# Reshaping a minibinder against a cysteine methyltransferase

The target was a cysteine methyltransferase from Actinomycetes.

Target sequence: MDREEYVERVLSLVERIPAGRVTTYGALAEAVGVGGPRQVGTVMATYGGPVPWWRVVHADGRLAHEEDDDAARQHHLGEGTPFRPSGKVDMKQAMWWPDVLSAEPGPLLP

Starting binder sequence: SEKMEIYREVLEEAEKFPPSTQLKKFLRLLRDAKKAESEEELELILKVLRKMLEIFKTDPEKRPKMTDKLLKILEEMIEEAIEAWKKR

Predicted starting complex, target first:
């Protein structure tokens, strides 16, 4: 799998996360089938701006980046994402599992 | 020639796609460029890629964040695709 295809698969999975739900770097890595959660993190840091990046969280429910916490929390507030009293995402309610059949890249035109 | 028509349509309508769709199409066009079957096909794909890169650069406040780092990487990826095609 080349770099461009890897990035596209990660972004396509992130786009599929429903509003009010989240997934983890590890779950994305497993759904892509190559690489690990750190590689997914690199993709998100570089290419993630155009997709709902706030819906990708750590396994314990911590949001992705402390410097973006306010923006991410505002998105989650608008989407109704459940949080624990600790301020972490309530993973038992919010966790969404990517489809292992994964998103094939879409056609170039509609 | 069906591929050529698709590339021409993307060239004409690139600004109409959502930004996430634009980035994914850009990445797919890079793969197509490396596998272009003719210099004519390559030149059309490059024209589309360069048009899309200009779209990403104009008025970034109206788009989801296309950082300077991402734009530089996308430019480098175009050059890498050209070099990969030449080595076939």

All structures and outcomes described here came from computational predictions, and none was measured.

## Helix 2 and its surroundings

The first candidate changed aspartate 32 to glutamate in the binder's helix 2, where Asp32 had no lasting contact with the target. Predicted affinity decreased, so the starting design remained the incumbent, the best design so far. The candidate could not be placed reliably on the target, and the contacts did not explain the loss.

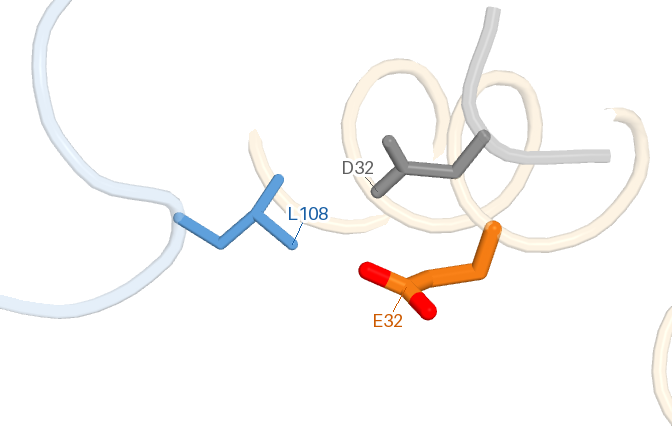
Aspartate 32 to glutamate is overlaid on the incumbent's pose with target Leu108, showing the old side chain in gray, the new one in orange and the target in blue. Each close-up shows one of several predicted models, with close polar atoms joined by dashes; the text goes by what most predictions agree on, which may be fewer bonds.

Another candidate changed leucine 27 to arginine in the same helix. Leu27 had rested against target Glu4, Val7 and Glu8. This was a far poorer predicted binder, with no dependable bound arrangement. Although arginine might seem suited to the nearby glutamates, the position probably needed a nonpolar group to cover the valine and the glutamates' hydrocarbon stems.

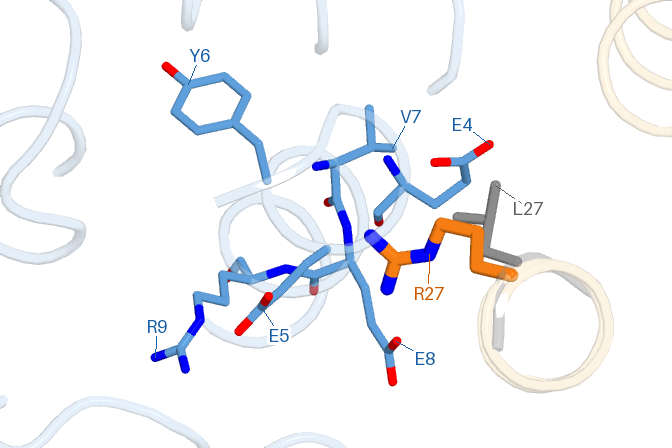
Leucine 27 to arginine is overlaid on the incumbent's pose, with target residues including Glu4, Val7 and Glu8.

In binder helix 1, the next replacement was tyrosine 7 to isoleucine. Tyr7 had made no consistent contact with the target. Predicted affinity decreased, and the binding geometry was uncertain. No lost contact accounted for this, though the ring may have helped hold the binder's helices together.

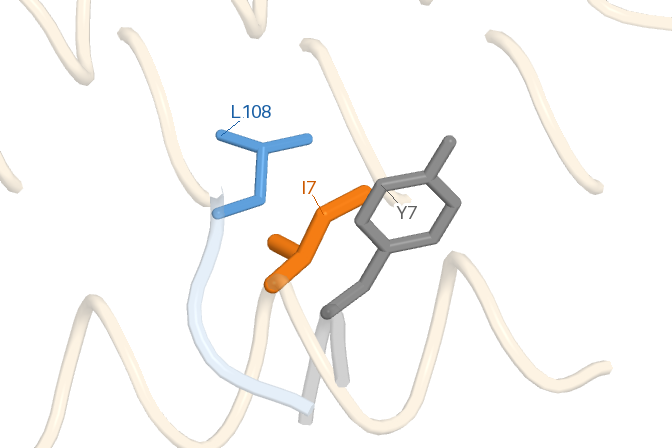
Tyrosine 7 to isoleucine is shown with target Leu108.

Back in helix 2, a candidate changed arginine 31 to glutamate. Arg31 had lain against target Asp2, Glu4 and Glu5 and formed a salt bridge, a pairing of opposite charges, with Glu8. The result was a poorer predicted binder that lacked a convincing placement. Reversing the charge beside this acidic patch probably turned attraction into repulsion.

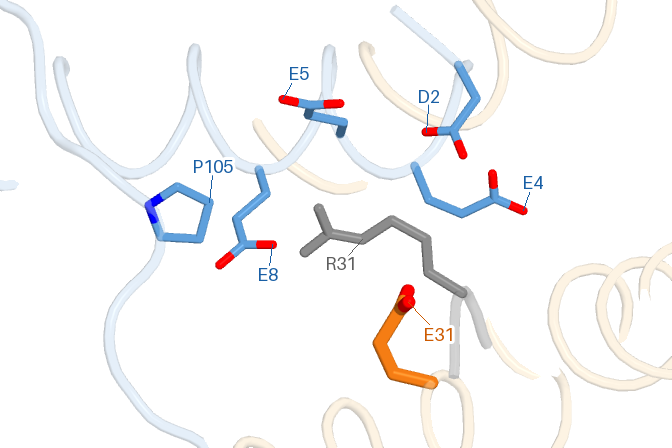
Arginine 31 to glutamate is overlaid on the incumbent's pose with target Asp2, Glu4, Glu5 and Glu8.

One turn away, arginine 28 to lysine altered another binder residue that had formed a salt bridge with target Glu8. Predicted affinity decreased, and no trustworthy complex emerged. Since lysine kept the positive charge, arginine's longer reach or broader hydrogen-bonding group may have mattered.

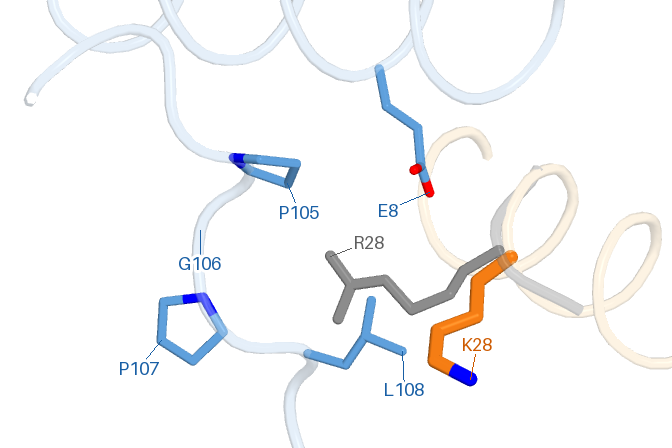
Arginine 28 to lysine is shown with target Glu8 and the loop from Pro105 to Leu108.

Near the start of helix 2, a candidate changed serine 20 to glycine. Ser20 had hydrogen-bonded to target Glu15 and touched both that residue and Pro50. The candidate was a poorer predicted binder, and its position on the target was unresolved. Losing the hydroxyl plausibly left target Glu15 short of a partner.

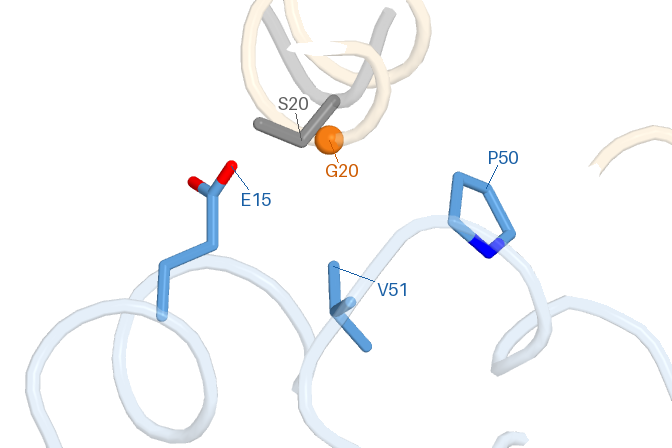
Serine 20 to glycine is shown with target Glu15, Pro50 and Val51.

## Across helices 2 and 4

In binder helix 4, isoleucine 73 to leucine altered a residue that had sat against target Thr46 and Tyr47. Predicted affinity decreased sharply, leaving no reliable complex to inspect. These side chains differ only in branching, so local shape may have mattered, but the contacts did not explain the size of the loss.

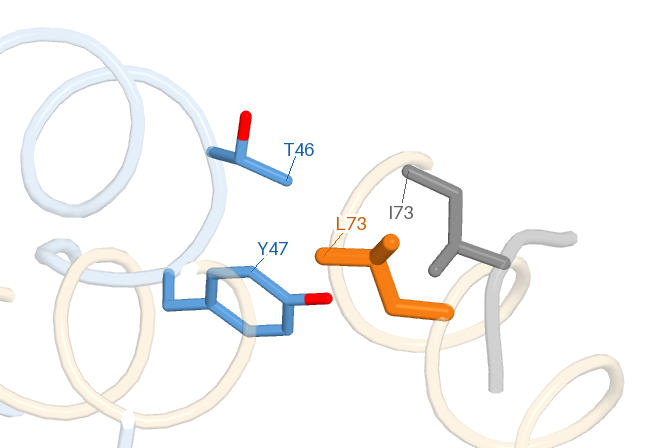
Isoleucine 73 to leucine is overlaid on the incumbent's pose with target Thr46 and Tyr47.

The next candidate changed arginine 28 to glycine, revisiting the helix 2 residue paired with target Glu8. It was a poorer predicted binder with an uncertain placement. As with lysine, the loss of arginine's particular interactions was a likely cause, and glycine may also have loosened the helix.

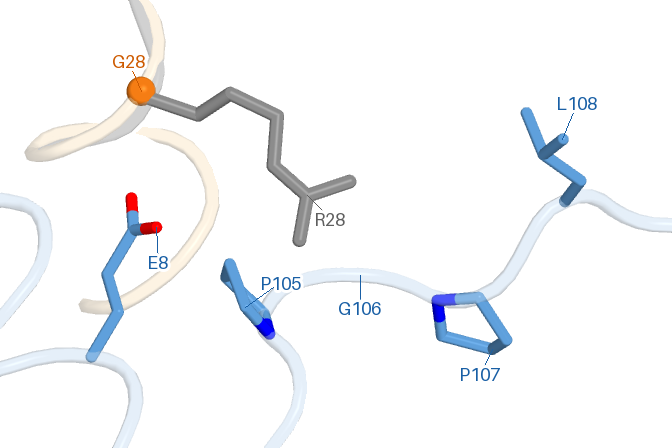
Arginine 28 to glycine is shown with target Glu8 and Pro105 through Leu108.

One candidate combined lysine 25 to isoleucine, arginine 28 to methionine, leucine 70 to arginine and methionine 77 to phenylalanine. In helix 2, Lys25 had lacked a steady partner, while Arg28 had paired with target Glu8. In helix 4, Leu70 had touched target Tyr47, and Met77 had touched target Arg3 and Glu4. Predicted affinity decreased greatly, and the new contacts could not be established. Removing a salt bridge and putting charge into a nonpolar contact were both plausible costs, but no single replacement could be blamed.

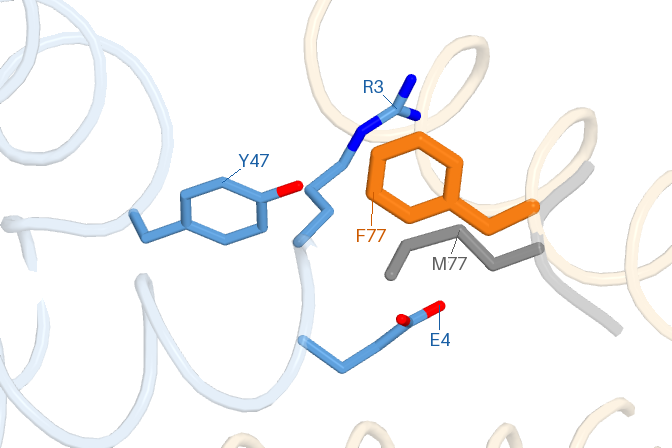
Methionine 77 to phenylalanine is shown with target Arg3, Glu4 and Tyr47.

Still on the starting design, a candidate changed lysine 25 to phenylalanine, at the helix 2 position that had no regular target contact. It was a better predicted binder and became the incumbent. Phe25 lay against target Leu108, in the loop near the end of that chain. The ring probably extended the interface by covering nonpolar surface that lysine had left unused.

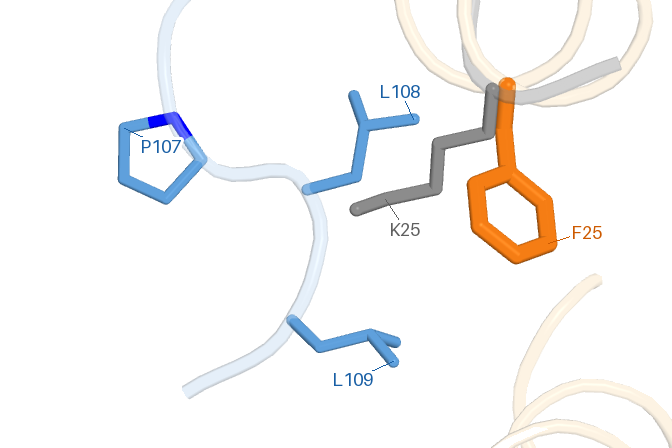
Lysine 25 to phenylalanine is shown with target Pro107, Leu108 and Leu109.

## Around target Thr46, Tyr47 and Pro50

With Phe25 carried forward, the next replacement was isoleucine 73 to glutamate. In this incumbent, binder Ile73 had touched target Thr46. Predicted affinity increased, and Glu73 was kept. It lay against target Thr46 and Tyr47, hydrogen-bonded to Tyr47 and formed a salt bridge with Arg3. Binder Lys69 also gained contact with target Thr46, and binder Leu70 with target Pro50. Glutamate seemed to preserve packing through its stem while offering polar interactions that neither isoleucine nor leucine could make.

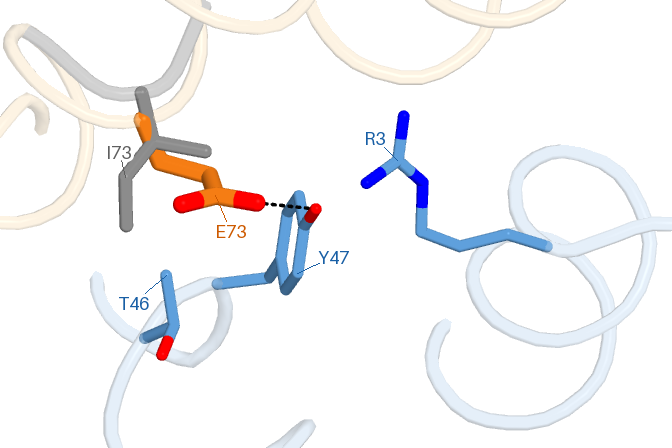
Isoleucine 73 to glutamate is shown with target Arg3, Thr46 and Tyr47.

Nearby in helix 4, a candidate changed lysine 69 to histidine. Lys69 had leaned on target Thr46. The result was a poorer predicted binder, even though His69 kept that contact and added a hydrogen bond to Thr46. The contacts did not explain the decrease, although a new hydrogen bond need not repay the cost of taking polar groups out of water.

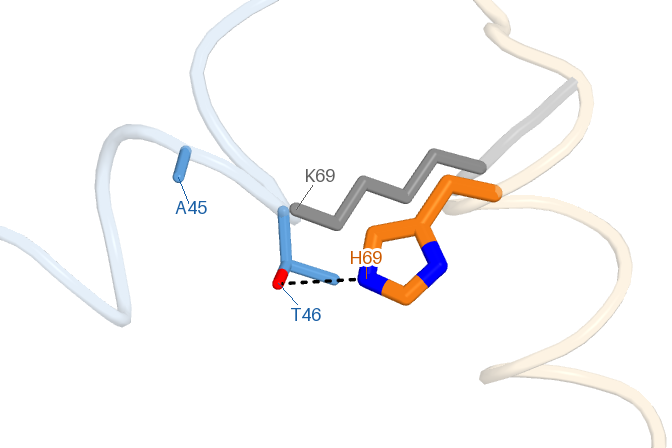
Lysine 69 to histidine is shown with target Ala45 and Thr46.

Serine 20 to glycine was then tried on the incumbent carrying Phe25 and Glu73. Binder Ser20 had still touched target Glu15 and Pro50 and hydrogen-bonded to the glutamate. Predicted affinity decreased. Gly20 made a backbone-to-backbone hydrogen bond with target Pro50, and binder Pro19 settled against that same proline. This close approach apparently did not make up for losing serine's interactions with target Glu15.

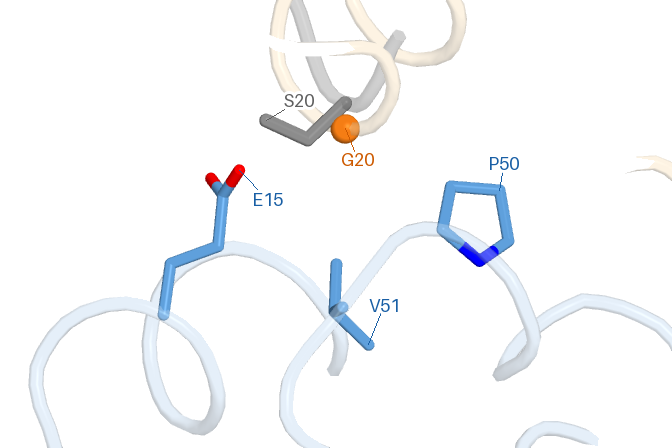
Serine 20 to glycine is shown alongside target Glu15, Pro50 and Val51.

## Along the target's first helix and the neighboring surface

Another candidate combined leucine 27 to valine, leucine 30 to tyrosine, lysine 34 to isoleucine and glutamate 73 to phenylalanine. In helix 2, Leu27 had covered target Glu4, Val7 and Glu8, while Leu30 had touched target Glu4 and Lys34 had formed a salt bridge with it. In helix 4, Glu73 had engaged target Arg3, Thr46 and Tyr47. This was a much poorer predicted binder, without a credible bound structure. Shortening residue 27 and removing the polar interactions of Glu73 could each have contributed, but their effects were not separated from the others.

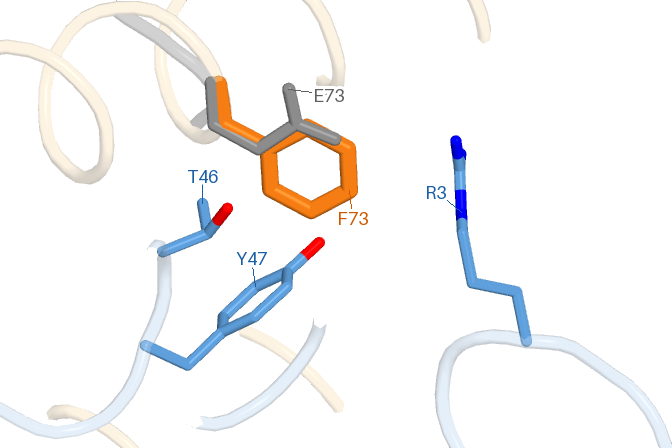
Glutamate 73 to phenylalanine is overlaid on the incumbent's pose with target Arg3, Thr46 and Tyr47.

In helix 4, a candidate changed leucine 70 to phenylalanine. Leu70 had nestled against target Tyr47 and Pro50. Predicted affinity decreased steeply. Phe70 touched only Tyr47, and binder Glu73 lost its salt bridge with target Arg3. Binder Lys65 left target Pro50 to touch Trp53 and pair with Asp68 on the target. The larger ring probably fitted poorly and shifted the surrounding interface.

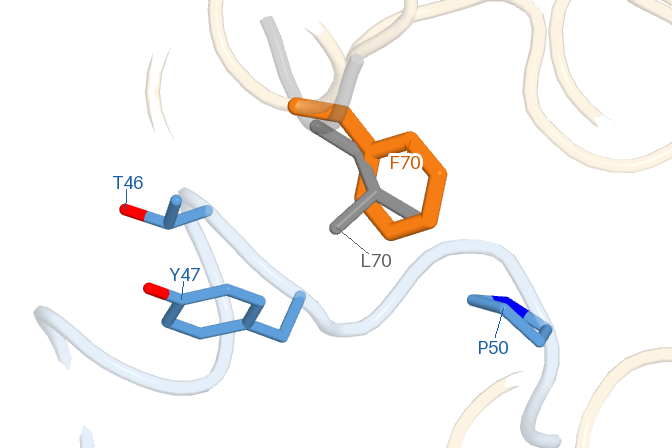
Leucine 70 to phenylalanine is shown with target Thr46, Tyr47 and Pro50.

A further candidate combined glutamate 15 to asparagine in helix 1 with serine 20 to glycine, lysine 24 to isoleucine and leucine 30 to phenylalanine in helix 2. The binder's own Glu15 had no stable target contact. Ser20 had hydrogen-bonded to target Glu15 and touched Pro50, Lys24 had formed a salt bridge with target Glu15 and touched Glu8 and Leu108, and Leu30 had met target Glu4. The candidate was a better predicted binder and became the incumbent.

Binder Ile24 spread across target Glu8, Leu11, Ser12 and Glu15, Phe30 stayed against target Glu4, and Asn15 found no steady partner. Binder Gly20 again bonded to the backbone of target Pro50, with Pro19 packed alongside. This time, binder Thr21 also hydrogen-bonded to target Glu15 through both backbone and side chain. Meanwhile, target Glu4 lost its contact with Leu27 and its salt bridge with Lys34, and target Asp2 lost contact with Arg31.

Thr21 may have taken over serine's role, which would explain why glycine was tolerated here after lowering predicted affinity twice on its own. Broader packing by Ile24 may also have helped, but no candidate isolated the source of the gain.

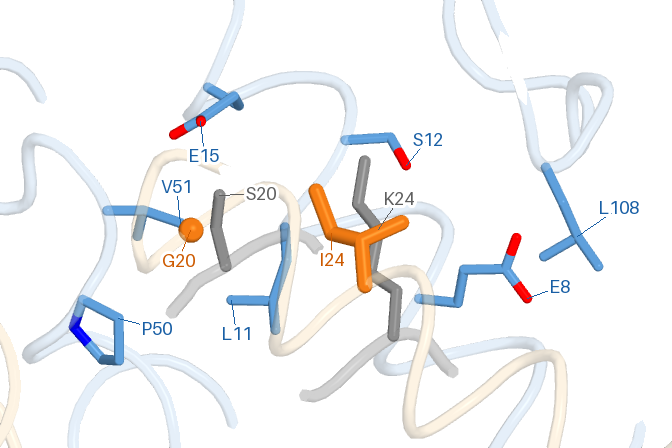
Lysine 24 to isoleucine and serine 20 to glycine are shown with target residues including Glu8, Leu11, Ser12, Glu15 and Pro50.

## The whole interface

That candidate was the best overall and a far better predicted binder than the start. It carried Asn15, Gly20, Ile24, Phe25, Phe30 and Glu73.

Final binder sequence: SEKMEIYREVLEEANKFPPGTQLIFFLRLFRDAKKAESEEELELILKVLRKMLEIFKTDPEKRPKMTDKLLKELEEMIEEAIEAWKKR

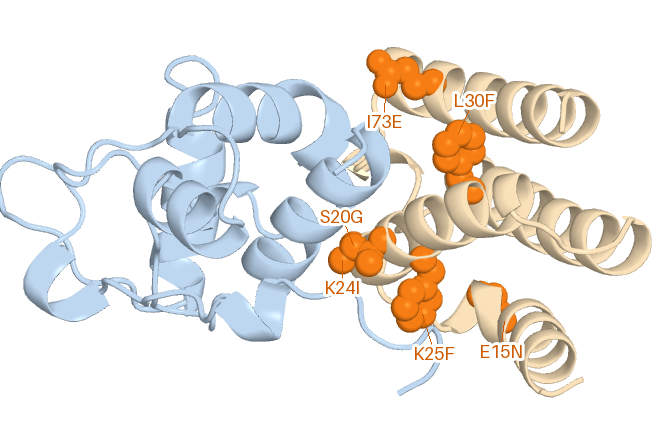
The final complex is shown with the target in pale blue, the binder in pale orange and the side chains that differ from the start as orange spheres.

The predictions favored a binder whose helix 2 combined nonpolar packing with well-placed positive charge. Binder Leu23, Ile24 and Leu27 covered the surface around target Val7 and Leu11. Arginines at binder positions 28 and 31 paired with target Glu8, and the latter also with Glu5. Phenylalanine was preferred to lysine at position 25, facing target Leu108, and in the final model binder Ile6, Tyr7, Val10 and Leu29 surrounded that leucine too. Near target Pro50, glycine at position 20 was retained only in a combination where binder Thr21 supplied hydrogen bonds to target Glu15.

On helix 4, the predictions favored leucine at position 70, against target Tyr47 and Pro50, and glutamate at position 73. That glutamate kept its hydrogen bond to Tyr47 in the final model, though not its salt bridge. Binder Glu80 ended up near the like charge of target Glu4, a possible but untested weakness.

The predictions argued against arginine at binder position 27, lysine or glycine at 28, negative charge at 31, phenylalanine at 70 and leucine at 73. Isoleucine at 7, glutamate at 32 and histidine at 69 also lowered predicted affinity, so neither chemical similarity nor an added hydrogen bond was enough to make a replacement favorable.